Tuning an antibody against a DUF3263 protein

The target is a DUF3263 domain-containing protein from Nocardiaceae: MQRHTEDQIVLEFARKWEPYGGADASEILVCFGLSVDQYRARLQSALTRQSALDLDPTLYRRLLRYATTR

The starting antibody Fv, numbered sequentially along each chain, is: VH: QVQLVESGGGVVQPGRSLRLSCAASGFTFSSYFMHWVRQAPGKGLEWVAVISATGSSTYSVDSVKGRFTISRDNSKNTLFLQMNSLRAEDTAVYYCAKQKLPYIPDGGMDVWGQGTTVTVSS VL: QSVLTQPPSVSAAPGQKVTISCSGSSSNIERGFVSWYQQLPGTAPKLLIYDNNKRPSGIPDRFSGSKSGTSTTLGITGLQTGDEADYYCGTFDTSIKGTVFGGGTKLTVL

Here is the predicted structure of the unmutated complex.
């Protein structure tokens, strides 16, 4: 399993959607086949791994807040 | 080849309506954000509206809100701009543009049509 | 009044280098992802730079982009007469939830 590549895909998607307040459910479903809750869990997992080390700290905190908020 | 072709421009009186179309080919249209950008004669670029790949999210510049509606038909690879209550300041060349990266709201606009001219005059 | 500020014109001789600045705010350049466009006379805009500093395929490396804080810069080296054009910066703005462009910079190659 190439977890680094999977993490990079979800982190890039989340990074680009962050200024919009996160992607809508339909955009998440088309891109990942996930519900919003599943997507948030996937993003949270990616943020806790080493592949997130290159993120700007402000962006990291905003994405983590999004991923952990219900 | 990736191609965008606008149509539907013309000369109209203030208060009238026009519907612009943009025919897309050479790429998976349904995977990309699409934009309308206009340019008044002798002026710079002004972004007008954007629509997400599924069509679920739309945004537009304040000056056209309530008057212009961006939409898409992914089964026909076509982008639309419904322009109601046209004003003289809407006179411009209207471009459709494809966002470079699929599913992502940014990455720049890498393919542009040739534009269609809308003139609003008495 | 454009949201992003560019100089109205710049000029340089063939073979020289030029930079074109673009100033914005925390709601656009700082947070967003900058693109640069070239518009040759009578043509549609062409993407030169995206995601602050990346070149699409087919754009020569004499075009470069950079971003610092609320400002971004397009660099062009080895100027050619075919580079005479209008240049626009653009990025997402969180306040309007849409793209904003600079007013454009006319490059003259003397």
């Amino acid at each position: 399993m190439q977890r680094h590549t999977e993490d990079q895909i979800v982190l890039e998607f989340a990074r680009k959607w962050e200024p919009y307040g996160g992607a809508d459910a339909s955009e998440i479903l088309v891109c990942f086949g996930l519900s919003v809750d599943q997507y948030r869990a996937r993003l949270q997992s990616a943020l806790t791994r080493q592949s997130a080390l290159d993120l700007d700290p402000t962006l990291y905190r905003r994405l983590l807040r999004y991923a952990t908020t219900r | 080849q990736v191609q965008l072709v606008e149509s539907g421009g013309g000369v109209v009186q203030p208060g009238r309506s026009l519907r612009l179309s943009c025919a897309a080919s050479g790429f998976t249209f349904s995977s990309y954000f699409m934009h309308w950008v206009r340019q008044a004669p002798g002026k710079g670029l002004e972004w007008v509206a954007v629509i997400s790949a599924t069509g679920s999210s739309t945004y537009s510049v304040d000056s056209v809100k309530g008057r212009f509606t961006i939409s898409r038909d992914n089964s026909k690879n076509t982008l639309f701009l419904q322009m109601n209550s046209l004003r003289a300041e809407d006179t411009a060349v209207y471009y459709c543009a494809k966002q470079k990266l699929p599913y992502i709201p940014d990455g720049g606009m890498d393919v542009w049509g040739q534009g269609t001219t809308v003139t609003v005059s008495s | 009044q454009s949201v992003l500020t560019q100089p109205p014109s710049v000029s340089a001789a063939p073979g020289q280098k030029v930079t074109i600045s673009c100033s914005g705010s925390s709601s656009n350049i700082e947070r967003g992802f900058v693109s640069w466009y070239q518009q040759l006379p009578g043509t549609a805009p062409k993407l030169l730079i995206y995601d602050n500093n990346k070149r699409p395929s087919g754009i020569p490396d004499r075009f470069s982009g950079s971003k610092s804080g609320t400002s971004t810069t397009l660099g062009i080296t080895g100027l050619q007469t075919g580079d005479e054009a209008d240049y626009y910066c653009g990025t997402f703005d969180t306040s309007i939830k849409g793209t904003v462009f600079g007013g454009g910079t006319k490059l003259t190659v003397l």

Every structure and outcome here is a computed prediction, untested by experiment.

The first variant pairs heavy F33Q in CDR-H1 with heavy I104Y in CDR-H3. The starting antibody, our parent, has no reliable placement on the target, so its contacts are unknown. Would these swaps be expected to mature affinity?

Prediction: No, they erode it. Trading one ring for an amide and adding another elsewhere leaves the placement uncertain, with no contacts to explain the decline.

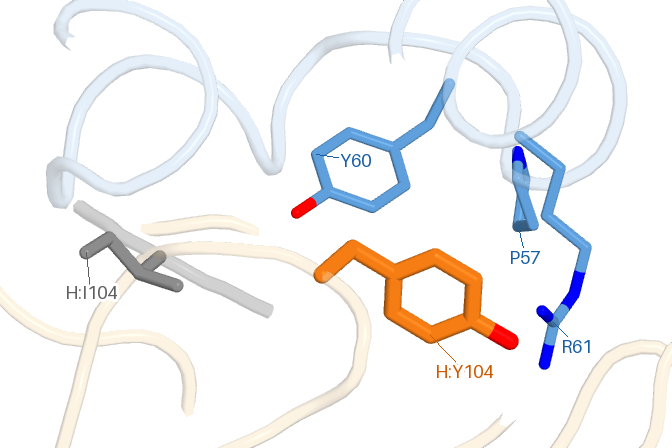
Heavy I104Y near target Pro57, Tyr60 and Arg61, with the parent overlaid on the variant's pose (old side chain gray, new orange, target blue). Each close-up shows one of several predicted models, with close polar atoms joined by dashes; the discussion ignores those that don't recur across predictions.

Heavy P105R replaces a rigid CDR-H3 proline with a long, positive side chain. Does this variant bind less well than the parent in the model?

Prediction: Yes, less well. Proline may help shape the loop, though neither design docks clearly enough to tell.

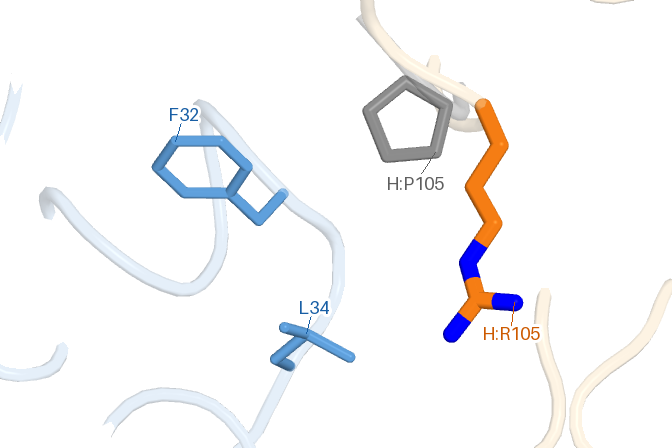
Heavy P105R near target Phe32 and Leu34, with the parent overlaid on the variant's pose.

If we enlarge two small CDR-H2 residues with heavy S52L and T54H, should we expect improvement?

Prediction: No, expect no meaningful change. The binding mode remains unresolved, and the parent stays.

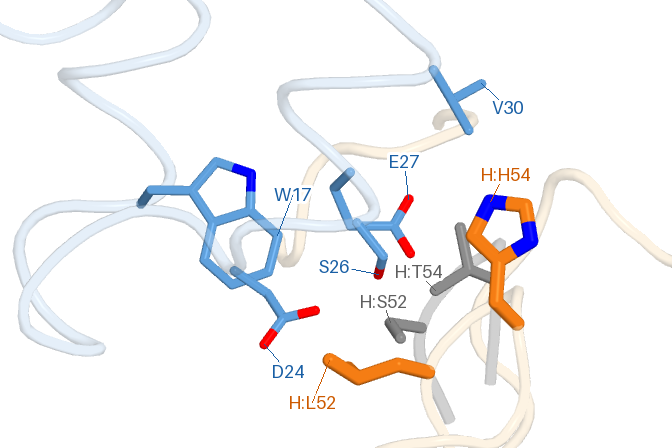
Heavy S52L and T54H with target Trp17, Asp24, Ser26, Glu27 and Val30.

Would heavy P105M, a flexible, uncharged replacement for the proline, raise predicted affinity?

Prediction: No, it lowers it. There is still no trustworthy pose, but two different replacements both hurting suggests that proline's stiffness is useful.

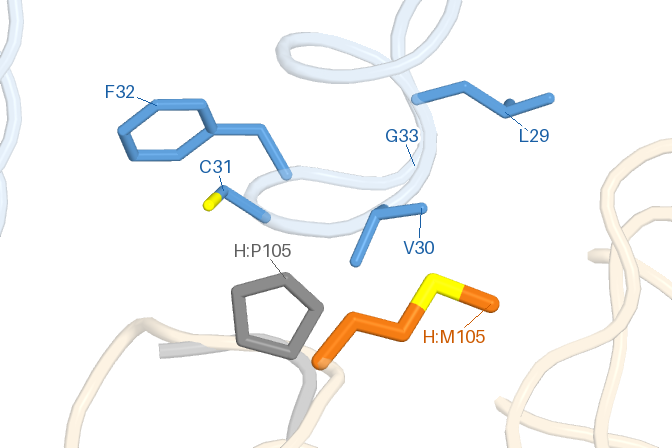
Heavy P105M near target Leu29 through Gly33, with the parent overlaid on the variant's pose.

Heavy Y103L removes an aromatic ring from CDR-H3, and light K97M removes a charge from CDR-L3. Is the pair predicted to weaken binding?

Prediction: Yes, binding weakens. With the docking uncertain, neither swap can be singled out.

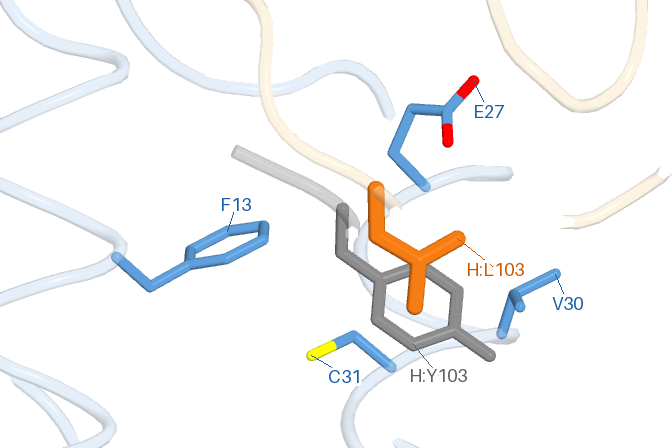
Heavy Y103L with target Phe13, Glu27, Val30 and Cys31.

If we remove only that tyrosine's hydroxyl, with heavy Y103F, should we expect a better binder?

Prediction: No, expect a decline. The ring alone seems insufficient, although no dependable structure shows what the hydroxyl does.

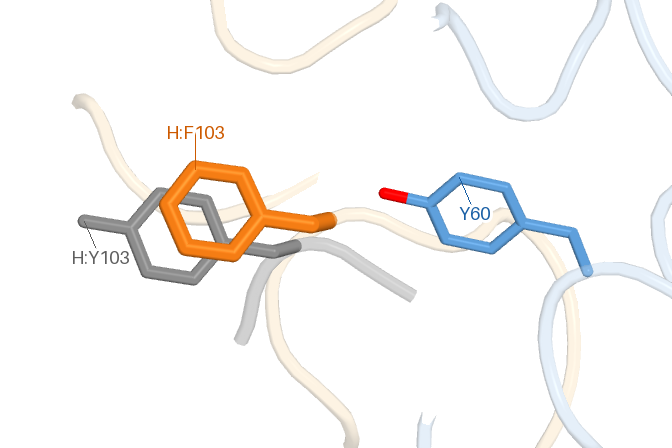
Heavy Y103F near target Tyr60, with the parent overlaid on the variant's pose.

Heavy S57Q replaces a short CDR-H2 serine, whose contacts are unknown, with a longer amide. Would the model count this as affinity maturation?

Prediction: Yes, by a large margin, and this variant becomes the parent. The antibody now takes a well-defined position, with heavy Gln57 resting against target Trp17 and Asp24 and hydrogen bonding to the Asp24 backbone. Glutamine's extra reach probably supplies an anchor that serine cannot.

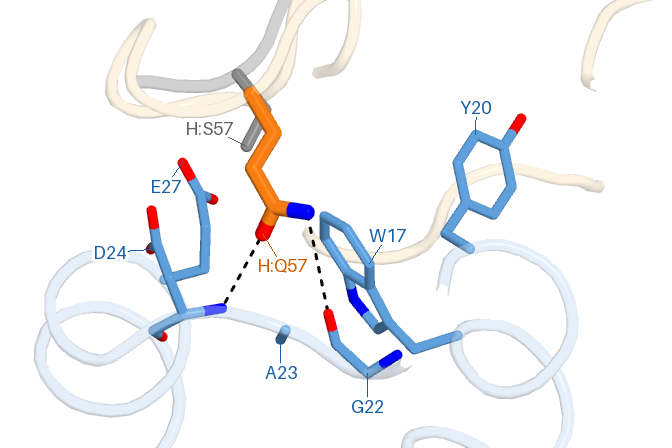
Heavy S57Q with target Trp17, Tyr20, Gly22, Ala23, Asp24 and Glu27.

Next come heavy D106H and light G32Q. Heavy Asp106 in CDR-H3 lies against target Lys16, while light Gly32 in CDR-L1 has no consistent partner. Is modelled binding poorer than the parent's?

Prediction: Yes, poorer. Heavy His106 still touches Lys16, but light Arg31 loses its salt bridge to target Glu18, along with an unfavorable approach to target Arg62. The cost could come from that lost bridge or from removing an acid beside a lysine.

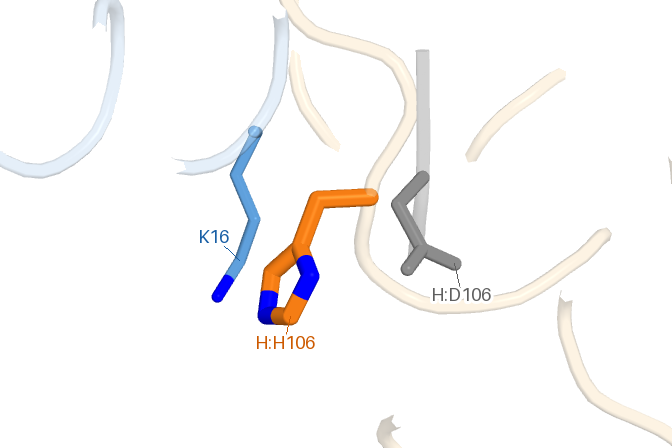
Heavy D106H beside target Lys16.

Heavy F33L and T54Q arrive together. Heavy Phe33 touches target Trp17, while heavy Thr54 contacts target Ser26, Glu27 and Val30 and hydrogen bonds to the first two. Should we expect improvement?

Prediction: Yes, and both swaps carry forward. Leu33 still meets Trp17, and Gln54 keeps threonine's neighbors and its backbone bond to Glu27 but loses the side-chain hydrogen bonds. Heavy Gln57 gains contact with target Ala23, as heavy Asp106 leaves target Lys16. The smaller leucine may let the heavy chain settle closer, though this pair alone cannot assign credit.

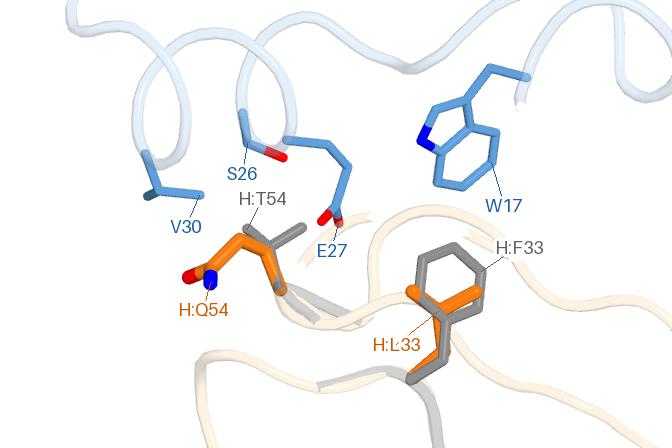
Heavy F33L and T54Q with target Trp17, Ser26, Glu27 and Val30.

Heavy Q54Y changes the residue lying on target Ser26, Glu27 and Val30, and light K97V changes one that just grazes target Tyr20. Would they mature predicted affinity?

Prediction: No, they erode it severely. The antibody no longer docks convincingly. Tyrosine may be too bulky against that helix, or the light-chain lysine may matter more than its faint contact suggests.

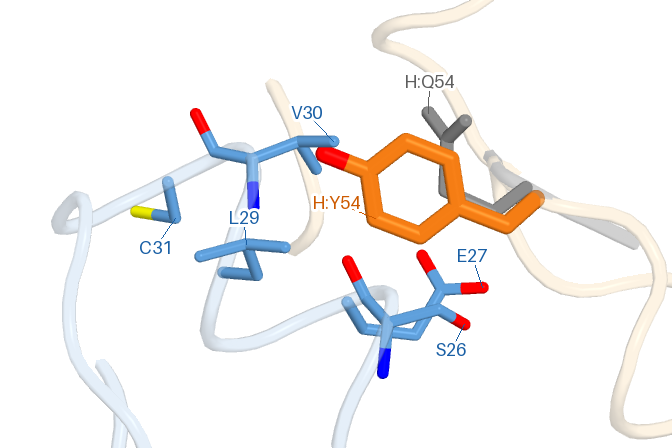
Heavy Q54Y near target Ser26, Glu27, Leu29, Val30 and Cys31, with the variant overlaid on the parent's pose.

Now take light F33Y and F92L. Light Phe33 in CDR-L1 leans on target Arg15 and Lys16, and light Phe92 in CDR-L3 on target Pro19 and Tyr20. Is this variant expected to bind less well?

Prediction: No, it binds better and becomes the parent. Both positions keep their partners, light Tyr33 adds a hydrogen bond to Arg15, and the backbone of heavy Ser56 gains one to target Glu27. A hydroxyl plausibly suits the basic patch, but the leucine may contribute too.

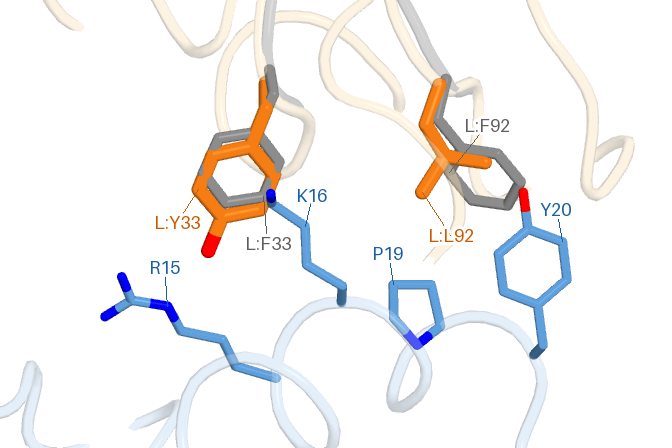
Light F33Y and F92L with target Arg15, Lys16, Pro19 and Tyr20.

Heavy I104D and light Y33E bring two acids to that patch. Heavy Ile104 touches target Glu12, Phe13 and Lys16, and light Tyr33 holds Arg15 and Lys16. Should we expect a gain?

Prediction: No, expect a decline. Heavy Asp104 forms a salt bridge with Lys16, and light Glu33 with both basic residues. However, the tyrosine's packing disappears, and heavy positions 103 and 104 both lose target Phe13. Charge pairs, which compete with water, apparently cannot repay the lost nonpolar contact.

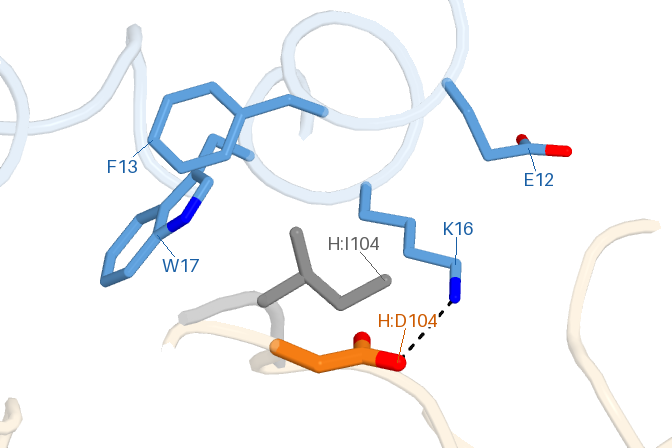
Heavy I104D with target Glu12, Phe13, Lys16 and Trp17.

Heavy Y103L returns, now with light R31H. Heavy Tyr103 nestles against target Phe13, Val30 and Cys31, while light Arg31 pairs with target Glu18 near the like-charged Arg62. Would these swaps raise computed affinity?

Prediction: No, it falls. Leu103 keeps a backbone hydrogen bond to target Trp17 but packs only against Cys31, and His31 finds no lasting partner. Heavy Ser56 also loses bonds to target Asp24 and Glu27. These losses likely outweigh a new salt bridge from heavy Asp106 to target Lys16.

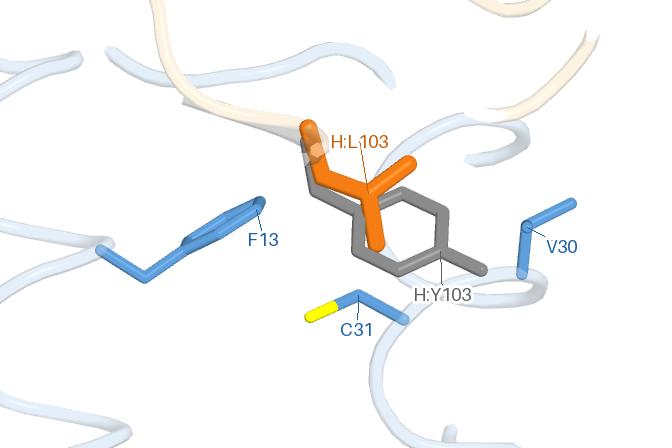
Heavy Y103L with target Phe13, Val30 and Cys31.

Heavy Q54T restores threonine where glutamine meets target Ser26, Glu27 and Val30. Is it predicted to bind less well than the parent?

Prediction: No, about as well, and the parent keeps glutamine. Threonine regains its hydrogen bonds to Ser26 and Glu27, while heavy Ser56 loses its backbone bond to Glu27, perhaps an even trade.

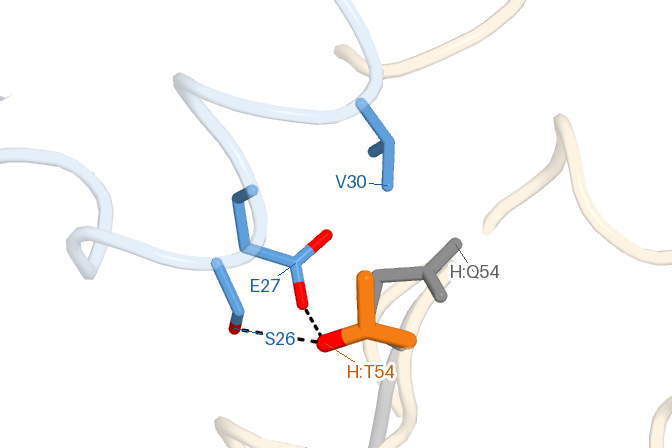
Heavy Q54T with target Ser26, Glu27 and Val30.

Heavy L33F restores phenylalanine where leucine touches target Trp17. Should we expect the binder to improve?

Prediction: No, expect a steep decline. The ring still reaches Trp17, but heavy Ala53 and Ser56 lose hydrogen bonds to target Glu27 and Ser26, respectively, and heavy Gln57 leaves target Ala23. The extra bulk probably props CDR-H2 away from the surface. Together, the two reversions point to heavy F33L as the source of that pair's earlier gain.

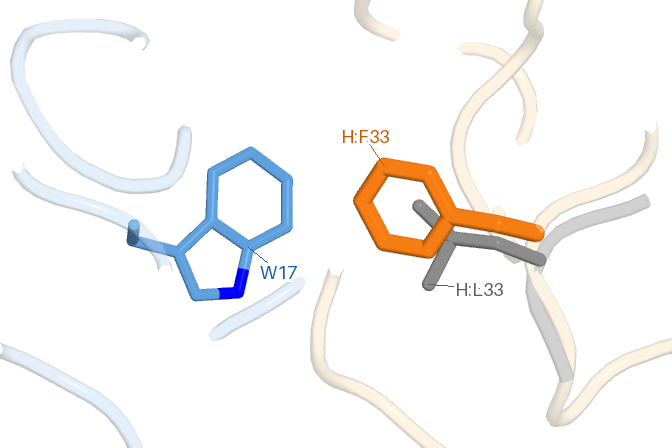
Heavy L33F beside target Trp17.

Heavy L33I and Q57L alter two neighbors of target Trp17. Heavy Gln57 also touches target Ala23 and Asp24 and bonds to the backbones of Gly22 and Asp24. Would this be predicted to mature affinity?

Prediction: No, it erodes it sharply. Ile33 stays on Trp17, but Leu57 touches only target Tyr20, and heavy Ser56 loses bonds to target Asp24, Ser26 and Glu27. Leucine's side chain cannot hydrogen bond, which likely unravels this network, though isoleucine's different branching may add to the damage.

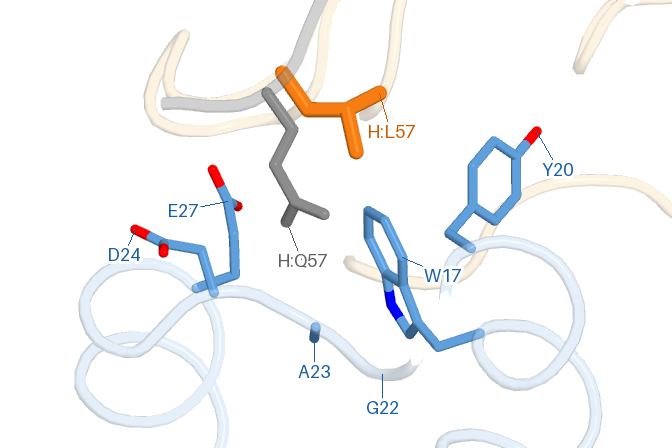
Heavy Q57L with target Trp17, Tyr20, Gly22, Ala23, Asp24 and Glu27.

The best design carries heavy F33L, T54Q and S57Q with light F33Y and F92L, and is predicted to bind far better than the start, through a confidently modelled interface: VH: QVQLVESGGGVVQPGRSLRLSCAASGFTFSSYLMHWVRQAPGKGLEWVAVISAQGSQTYSVDSVKGRFTISRDNSKNTLFLQMNSLRAEDTAVYYCAKQKLPYIPDGGMDVWGQGTTVTVSS VL: QSVLTQPPSVSAAPGQKVTISCSGSSSNIERGYVSWYQQLPGTAPKLLIYDNNKRPSGIPDRFSGSKSGTSTTLGITGLQTGDEADYYCGTLDTSIKGTVFGGGTKLTVL

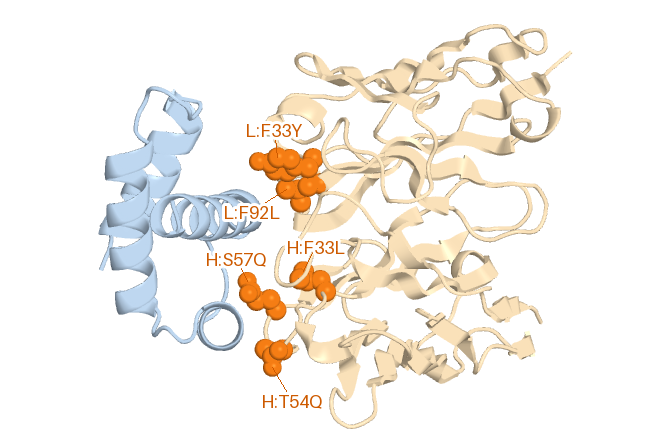
The final complex, with the target pale blue, the antibody pale orange and the changed side chains as orange spheres.

So what does this target want? Most clearly, the predictions favor a close fit around its Trp17 and hydrogen bonds along Gly22 to Glu27. That means leucine at heavy 33 and glutamine at heavy 57, supported by the small polar heavy Ser52 and Ser56. Heavy 54 accepts either threonine or glutamine.

They also favor keeping heavy Tyr103 and Ile104 against target Phe13, and heavy Pro105 against target Lys16, Trp17 and Tyr20. On the light chain, the preferred combination has Tyr33 bonding to target Arg15, Leu92 covering target Pro19 and Tyr20, and Arg31 pairing with target Glu18.

The predictions argue against phenylalanine at heavy 33 and against replacing heavy Tyr103 or Pro105. Paired swaps also suggest avoiding a large ring at heavy 54, a nonpolar residue at heavy 57, and acids that gain salt bridges to target Arg15 and Lys16 at the expense of packing.